# Side-chain substitutions in a minibinder against an OsmC family protein

The target is an OsmC family protein from an unclassified Mesosutterella.

Target sequence: MEITAQYVGNKRVEARCGRTGTELVFDQPAPEGLGESMNPVEGLLSALCGCMLTTAAYAAGSLGLDPKGASAALTCEMADGPRIASITAVISMPAGCCPAEKRGVIEKMVASCPVSRALSPEIRRDVRFLWI

Starting binder sequence: NRKKMAEELAKEVAPVLRAYAKMLKAMDPDKKVSAESMIALAKEMYKDMESDDLDEFLEQLKKYLSDEELNQ

This is the structural model for those sequences.
């Protein structure tokens, strides 16, 4: 897997995926940047959202279930030292896709998705599931 | 009783770990996934379990995972 990136001025960075040619733009709030795109921390949280929901699809799929319509809401707190101190995640899963006794294993797999496991263990995590 | 409960959980969790391995291989096709790594993941997933129950669960889980199957 390869990502290349270039600083393009105004505190903006353009990143390109080598595999797909797709691009992301990282930005900063005005007046430092243009305030048009996610900052890098928001980008990290978005990637974690993607990983958690992809993991939900694989976990539910292994049980013959489809969690289409699942969603994630993530927030974080920054430490005074420049790092993420905590991440709170609320994952909404369709209740009709999964019998109650199988929900626990799905929840644990989602909370242990590959991106989550790549992040510092010093980051406090609070992952909650809503089966609606 | 502990052994039976651990075996039932292992049977439930093993297919989910195989799905996790499938997801990892989709993200990185050259990656080999080991049964040992899936056991380590299961230990992390269930870290709040009492240690004796966790040890028995992990022992039972080893019976349902193989390196060959995980890398098909």
């Amino acid at each position: 897997m390869e990502i290349t990136a270039q600083y393009v001025g105004n505190k903006r960075v353009e990143a390109r995926c080598g595999r797909t040619g797709t691009e992301l733009v990282f930005d900063q709030p005005a007046p430092e940047g243009l305030g048009e795109s996610m900052n890098p921390v928001e980008g990290l949280l978005s990637a974690l959202c993607g990983c958690m929901l992809t993991t939900a699809a694989y976990a539910a799929g292994s049980l013959g279930l489809d969690p289409k319509g699942a969603s994630a809401a993530l927030t974080c707190e920054m430490a005074d030292g420049p790092r993420i101190a905590s991440i709170t995640a609320v994952i909404s899963m369709p209740a009709g896709c999964c019998p109650a006794e199988k929900r626990g294993v799905i929840e644990k797999m989602v909370a242990s998705c590959p991106v989550s496991r790549a992040l510092s263990p010093e980051i406090r995590r609070d992952v909650r599931f809503l089966w609606i | 009783n502990r052994k039976k409960m651990a075996e039932e959980l292992a049977k439930e969790v093993a297919p989910v770990l195989r799905a996790y391995a499938k997801m990892l291989k989709a993200m990185d096709p050259d990656k080999k996934v080991s049964a040992e790594s899936m056991i380590a993941l299961a230990k992390e997933m269930y870290k709040d379990m009492e240690s004796d129950d966790l040890d028995e669960f992990l022992e039972q889980l080893k019976k349902y995972l193989s390196d060959e199957e995980l890398n098909q």

All structures and binding effects described here are inferred by computation, not observed in experiments.

## Design 1: E12R and M23I

Both positions lie in the binder's first helix, where Glu12 grazes the target's Glu101, Lys102 and Val105, and Met23 packs against its Thr54, Thr55, Tyr58 and Pro114. The pair is predicted to impair binding, so the starting design remains the current lead. No reliable pose emerges. Branched isoleucine may fit less well than flexible methionine, but the charge reversal could also contribute.

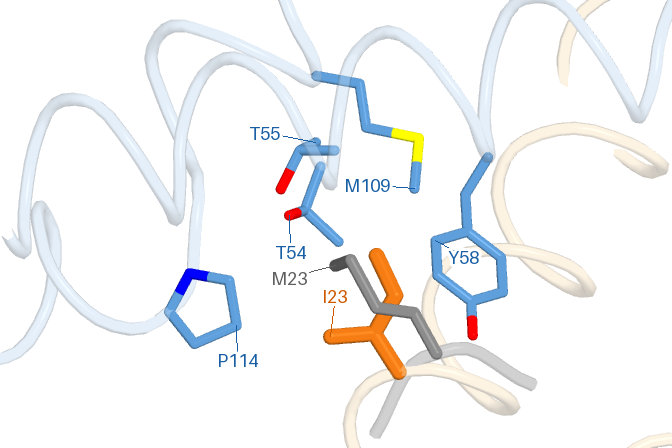
M23I beside target Thr54, Thr55, Tyr58 and Pro114, with the old side chain gray, the new one orange and target residues blue. Throughout, dashed lines are the polar contacts of just the one model drawn; only those that persist from model to model count as bonds in the text.

## Design 2: A19M, Y20E and Y46I

In helix 1, Ala19 rests on target Tyr58, while Tyr20 packs against target Met109 and Pro114 and hydrogen-bonds to the backbone of Ser112. Tyr46, in helix 2, lies against target Lys108. The calculation strongly disfavors this design and cannot place it confidently. Putting a charge between nonpolar residues at position 20 is one plausible cause.

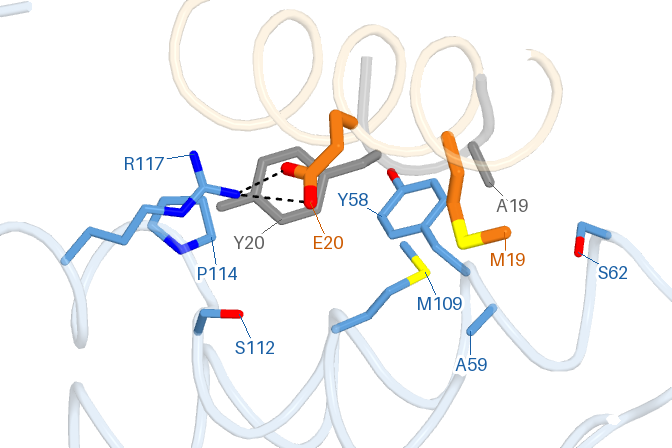
Y20E and A19M near target Tyr58, Met109, Ser112 and Pro114.

## Design 3: V13I and M23S

Val13, in helix 1, only brushes target Val105, whereas Met23 fills the space among target Thr54, Thr55, Tyr58 and Pro114. These substitutions are expected to hurt greatly, and the pose becomes uncertain. Small, polar serine probably leaves that space unfilled, although V13I may share responsibility.

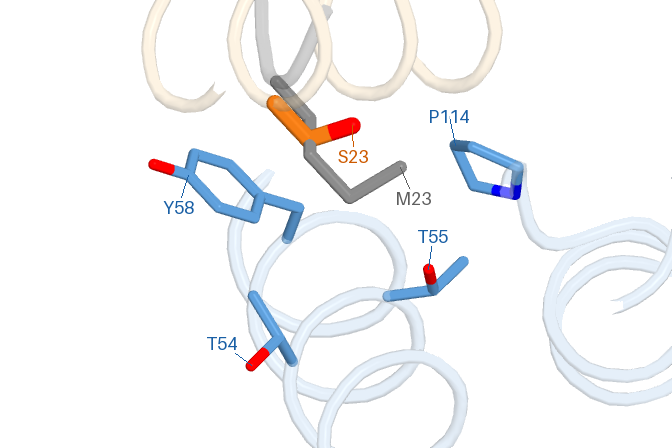
M23S with target Thr54, Thr55, Tyr58 and Pro114.

## Design 4: L24A

Leu24, in helix 1, packs against target Pro114. Shortening it leaves predicted binding essentially unchanged, and the current lead stays. Ala24 makes no lasting contact, while binder Glu12 settles against target Lys102. The leucine seems dispensable, perhaps because Tyr20 and Met23 also cover Pro114.

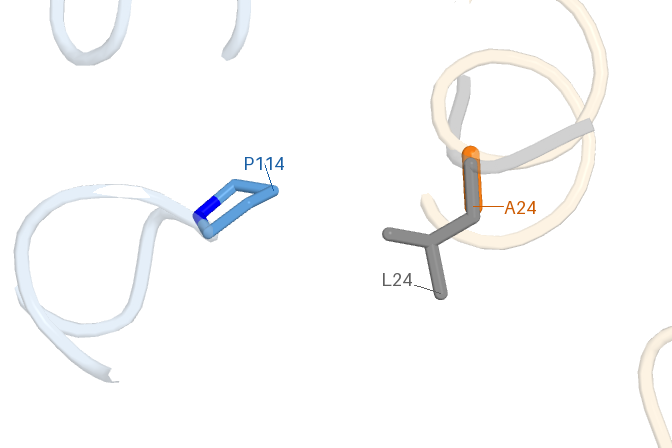
L24A next to target Pro114.

## Design 5: Y20W, M23E and E44L

Tyr20 and Met23 together cover the target surface from Tyr58 to Pro114, while Glu44, in helix 2, has no stable contact. The design underperforms badly in silico, with no dependable pose. Tryptophan is bulkier and lacks tyrosine's hydroxyl, and glutamate is costly to bury, so either could disturb the packing.

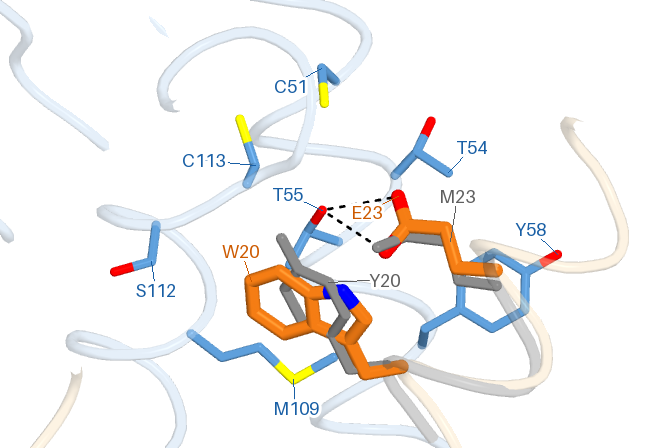
Y20W and M23E near target Thr54, Thr55, Tyr58, Met109 and Ser112.

## Design 6: Y20I and M23I

Tyr20 supplies a hydrogen bond to the target's Ser112 backbone and shares Pro114 with Met23. The double substitution is predicted to impair binding severely, leaving the arrangement unresolved. Isoleucine is hydrophobic, but its side chain is short and cannot hydrogen-bond, which suggests that this patch also requires reach and shape.

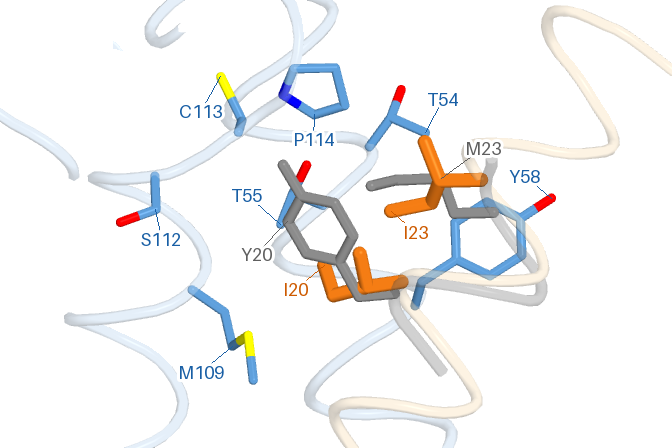
Y20I and M23I among target Thr54, Thr55, Tyr58, Met109, Ser112 and Pro114.

## Design 7: M23G

This substitution removes the side chain that touches target Thr54, Thr55, Tyr58 and Pro114. It is disfavored by the calculation, and no trustworthy pose results. Because it is made alone, it shows that position 23 matters to the prediction. Glycine probably both sacrifices packing and loosens the helix.

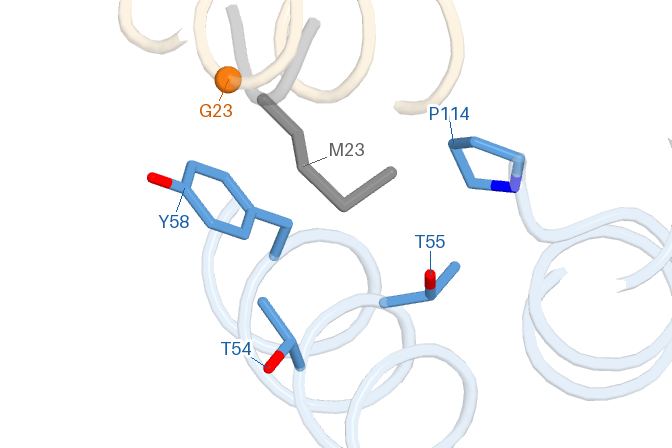
M23G, overlaid on the earlier design's pose, beside target Thr54, Thr55, Tyr58 and Pro114.

## Design 8: E12L and D28F

Glu12 skims target Glu101, Lys102 and Val105, and Asp28, in the loop after helix 1, has no settled partner. The pair is predicted to improve binding, and this design becomes the current lead.

Leu12 packs on target Val105 and Phe28 on target Met1. Binder Val16 also reaches target Ala59, although binder Met27 leaves Pro114. Replacing carboxylates with nonpolar groups plausibly extends the buried surface, but the contributions of the two substitutions cannot be separated.

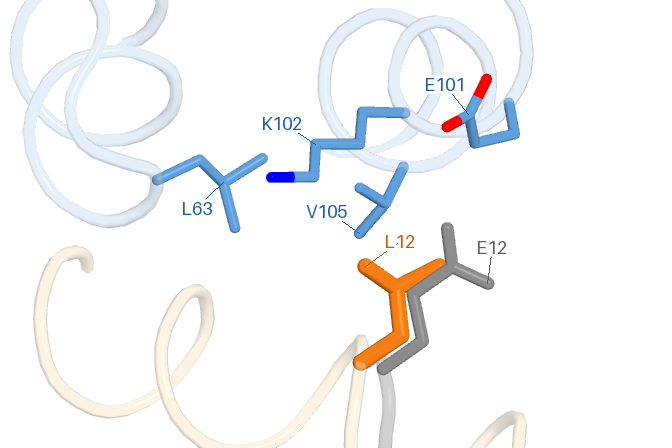
E12L near target Leu63, Glu101, Lys102 and Val105.

## Design 9: S37D and A40E

Ser37 and Ala40 sit in helix 2 without steady target contacts. The design outperforms the current lead in silico and replaces it. Neither new residue engages the target, so contacts do not explain the gain. Acidic residues near the start of a helix can stabilize it, which is one possibility here.

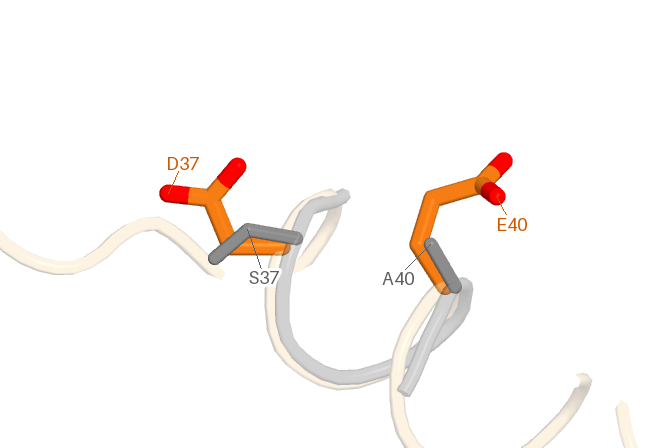
S37D and A40E, with no target residue close enough to show.

## Design 10: P15M, A19L and M45L

In helix 1, Pro15 grazes target Ser62 and Ala19 meets target Tyr58. In helix 2, Met45 packs on target Lys108 and Met109. The combination is expected to hurt substantially and is dropped.

Met15 only brushes Ser62 and Leu63, and Leu19 adds Ser62 to its Tyr58 contact. Leu45 keeps the methionine's partners and makes a backbone hydrogen bond to Lys108, while binder Leu17 reaches Met109. These contacts do not account for the loss, though a larger residue at position 19 might crowd Tyr58.

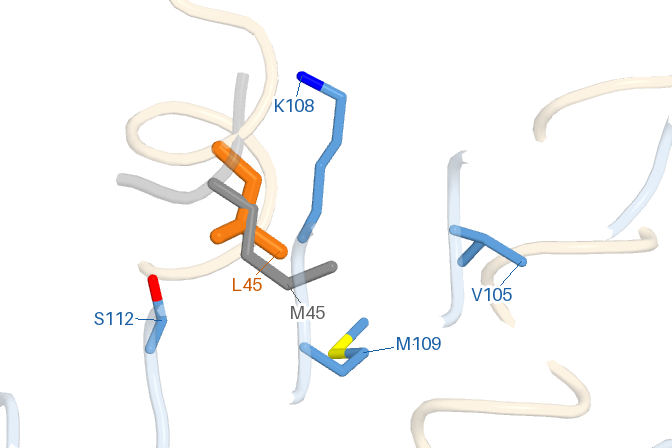
M45L beside target Val105, Lys108, Met109 and Ser112.

## Design 11: P15I

Pro15 lies within helix 1, in marginal contact with target Ser62. Its replacement is favored by the calculation, giving a new current lead.

Ile15 packs on target Ser62 and Leu63. Binder Leu12 also meets Leu63, while Val16 loses Ala59. Isoleucine probably covers this patch better and restores the backbone NH that proline lacks. Met15 also restores it, but packs only lightly in design 10, where other substitutions obscure its effect.

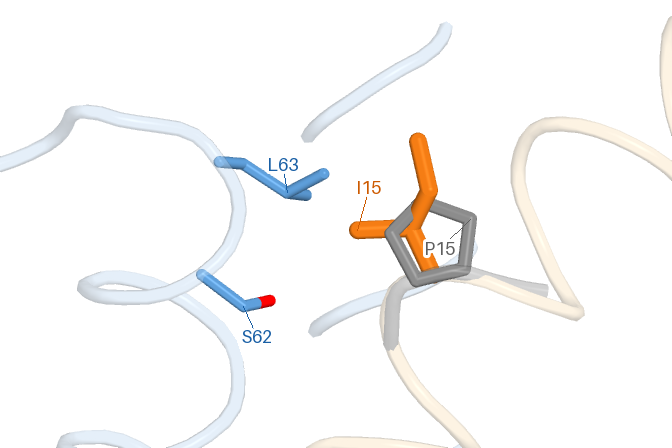
P15I with target Ser62 and Leu63.

## Design 12: V13M, L17M and K31L

Val13 just reaches target Val105, while Leu17 in helix 1 and Lys31 in the loop make no consistent contact. Together the substitutions are expected to help, and all are carried into the current lead.

Met13 packs on target Val105 and Met17 on target Met109, while Leu31 stays unengaged. Binder Leu12 trades Leu63 for Glu101, Val16 regains Ala59, and Tyr20 adds Thr55. A salt bridge between binder Glu44 and target Arg117 is lost. The long methionines plausibly close gaps against the target helix, though neither is tested alone.

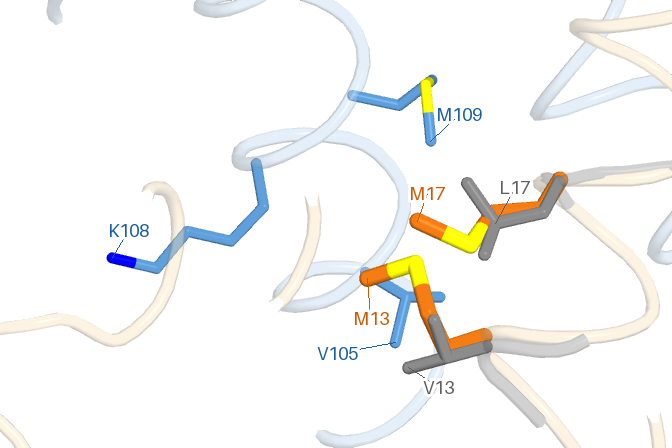
V13M and L17M near target Val105, Lys108 and Met109.

## Design 13: R2K and E36K

Arg2, in helix 1, and Glu36, in helix 2, have no regular target partners. The calculation is indifferent to the pair, which is not adopted. Neither lysine engages the target, probably explaining why even a charge reversal is tolerated.

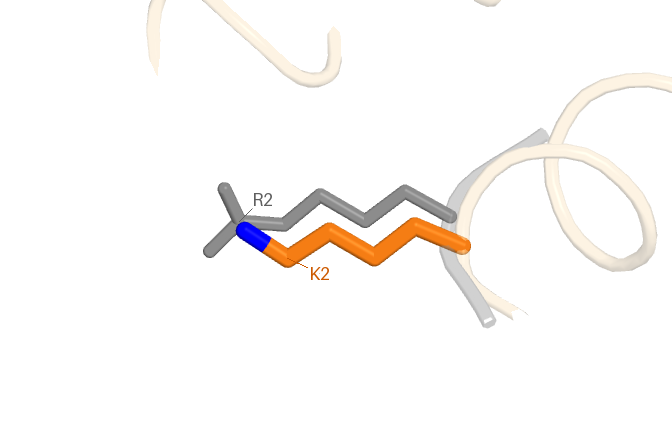
R2K, with no target residue within drawing range.

## Design 14: L12I and M23E

Leu12 packs on target Glu101 and Val105, and Met23 on target Thr54, Thr55, Tyr58 and Pro114. This design underperforms the current lead in silico and is set aside.

Ile12 retains the leucine's partners and adds Leu63. Glu23 keeps Thr54, Thr55 and Tyr58 and hydrogen-bonds to Thr55, including its backbone, but loses Pro114, which binder Met27 now touches. The hydrogen bonds may not repay the cost of burying a charge, although L12I could contribute too.

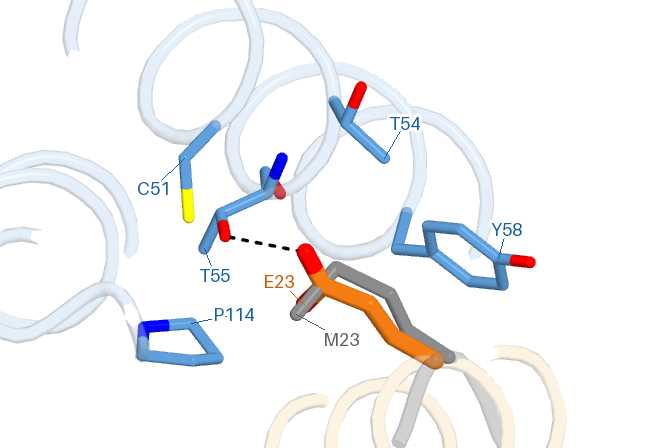
M23E among target Thr54, Thr55, Tyr58 and Pro114.

## Design 15: A6S

Ala6 lies early in helix 1 and has no persistent target contact. The substitution is neutral in silico, so the current lead stands. Ser6 also has no partner, suggesting that a small polar group matters little here.

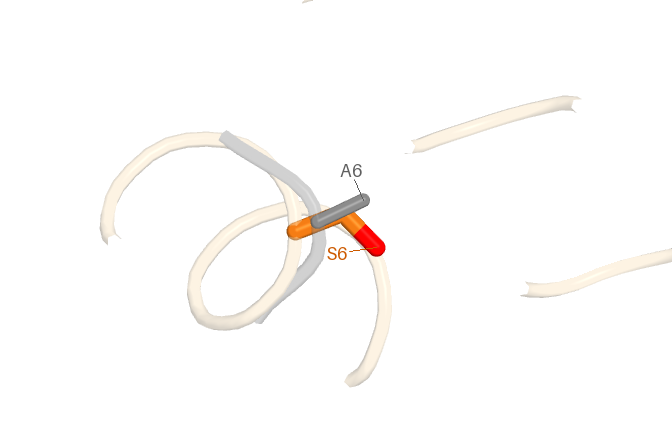
A6S, with no target residue nearby to draw.

## Design 16: A6S and M27D

Ala6 is away from the interface, and Met27, at the end of helix 1, lightly touches target Met1 and Thr54. Predicted binding hardly moves, and the pair is not kept. Ser6 remains unengaged, Asp27 grazes only Met1, and binder Leu12 loses target Glu101. These contacts appear to be peripheral.

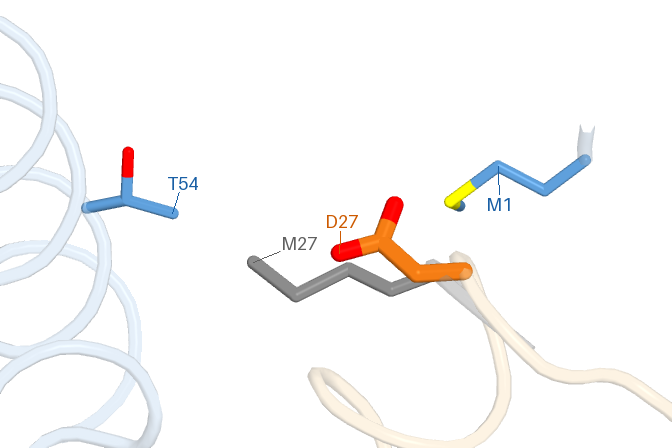
M27D near target Met1 and Thr54.

## Design 17: M27D

Here the glancing contact of Met27 with target Met1 and Thr54 is tested alone. The substitution is expected neither to help nor to hurt, and the current lead is retained. Asp27 still brushes Met1. A charge is probably acceptable because this position sits at the exposed rim.

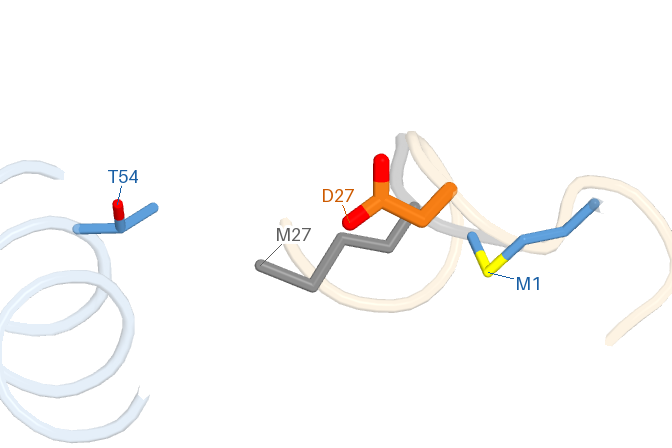
The single substitution M27D beside target Met1 and Thr54.

## Design 18: A6S, K47E and E50D

Neither Ala6 nor the loop residues Lys47 and Glu50 hold on to the target. The design performs about as well as the current lead in silico and does not displace it. The new residues make no stable contacts. Binder Glu44 regains its salt bridge to target Arg117, apparently with little benefit.

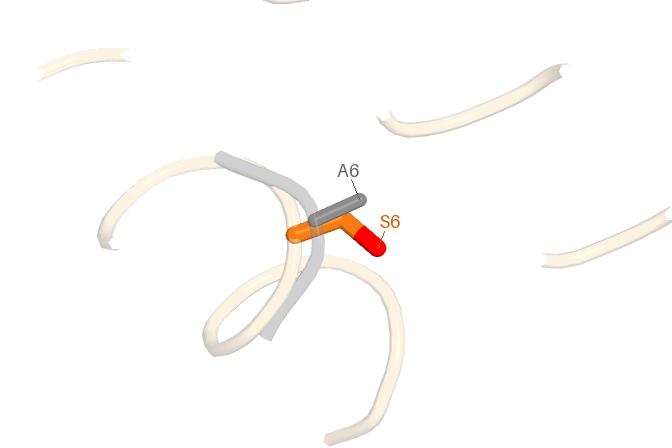
A6S, shown without target residues because none is close enough.

## The resulting binder

Design 12 is the best overall, carrying E12L, V13M, P15I, L17M, D28F, K31L, S37D and A40E. It is predicted to bind far better than the starting design, and its interface is modelled with confidence.

Final sequence: NRKKMAEELAKLMAIVMRAYAKMLKAMFPDLKVSAEDMIELAKEMYKDMESDDLDEFLEQLKKYLSDEELNQ

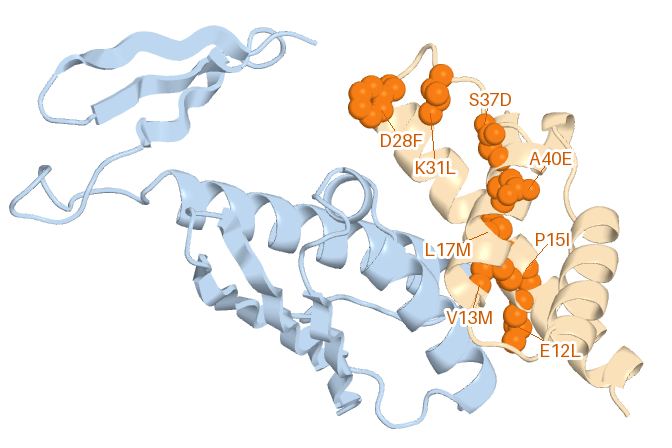
The final complex, with the target pale blue, the binder pale orange and side chains that differ from the start as orange spheres.

## What the target wants from a binder

The predictions favor a largely nonpolar helix face centered on Tyr20 and Met23. Tyr20 offers a ring for target Thr55, Met109 and Pro114 and a hydrogen bond to the Ser112 backbone. Met23 provides a long, flexible, uncharged chain spanning Thr54, Thr55, Tyr58 and Pro114. Every design that alters either fares worse, although only M23G is tested alone.

Around this center, the calculation favors hydrophobic side chains: Leu12 and Met13 on target Val105, Ile15 on Ser62 and Leu63, Met17 on Met109, and Phe28 on Met1. Only Ile15 is shown to help by itself. Binder Val16 and Lys22 complete the face, while in helix 2 Leu41 meets target Arg117, and Met45 and Tyr46 meet Lys108. The acidic pair at positions 37 and 40 is favored without direct contact, and positions 6, 24 and 27 tolerate the substitutions tried.

The predictions argue against proline at position 15, against shortened, branched or charged residues at 20 and 23, and, more tentatively, against extra bulk at 19 or 20. They also suggest that an added hydrogen bond or salt bridge is no substitute for well-fitted nonpolar packing.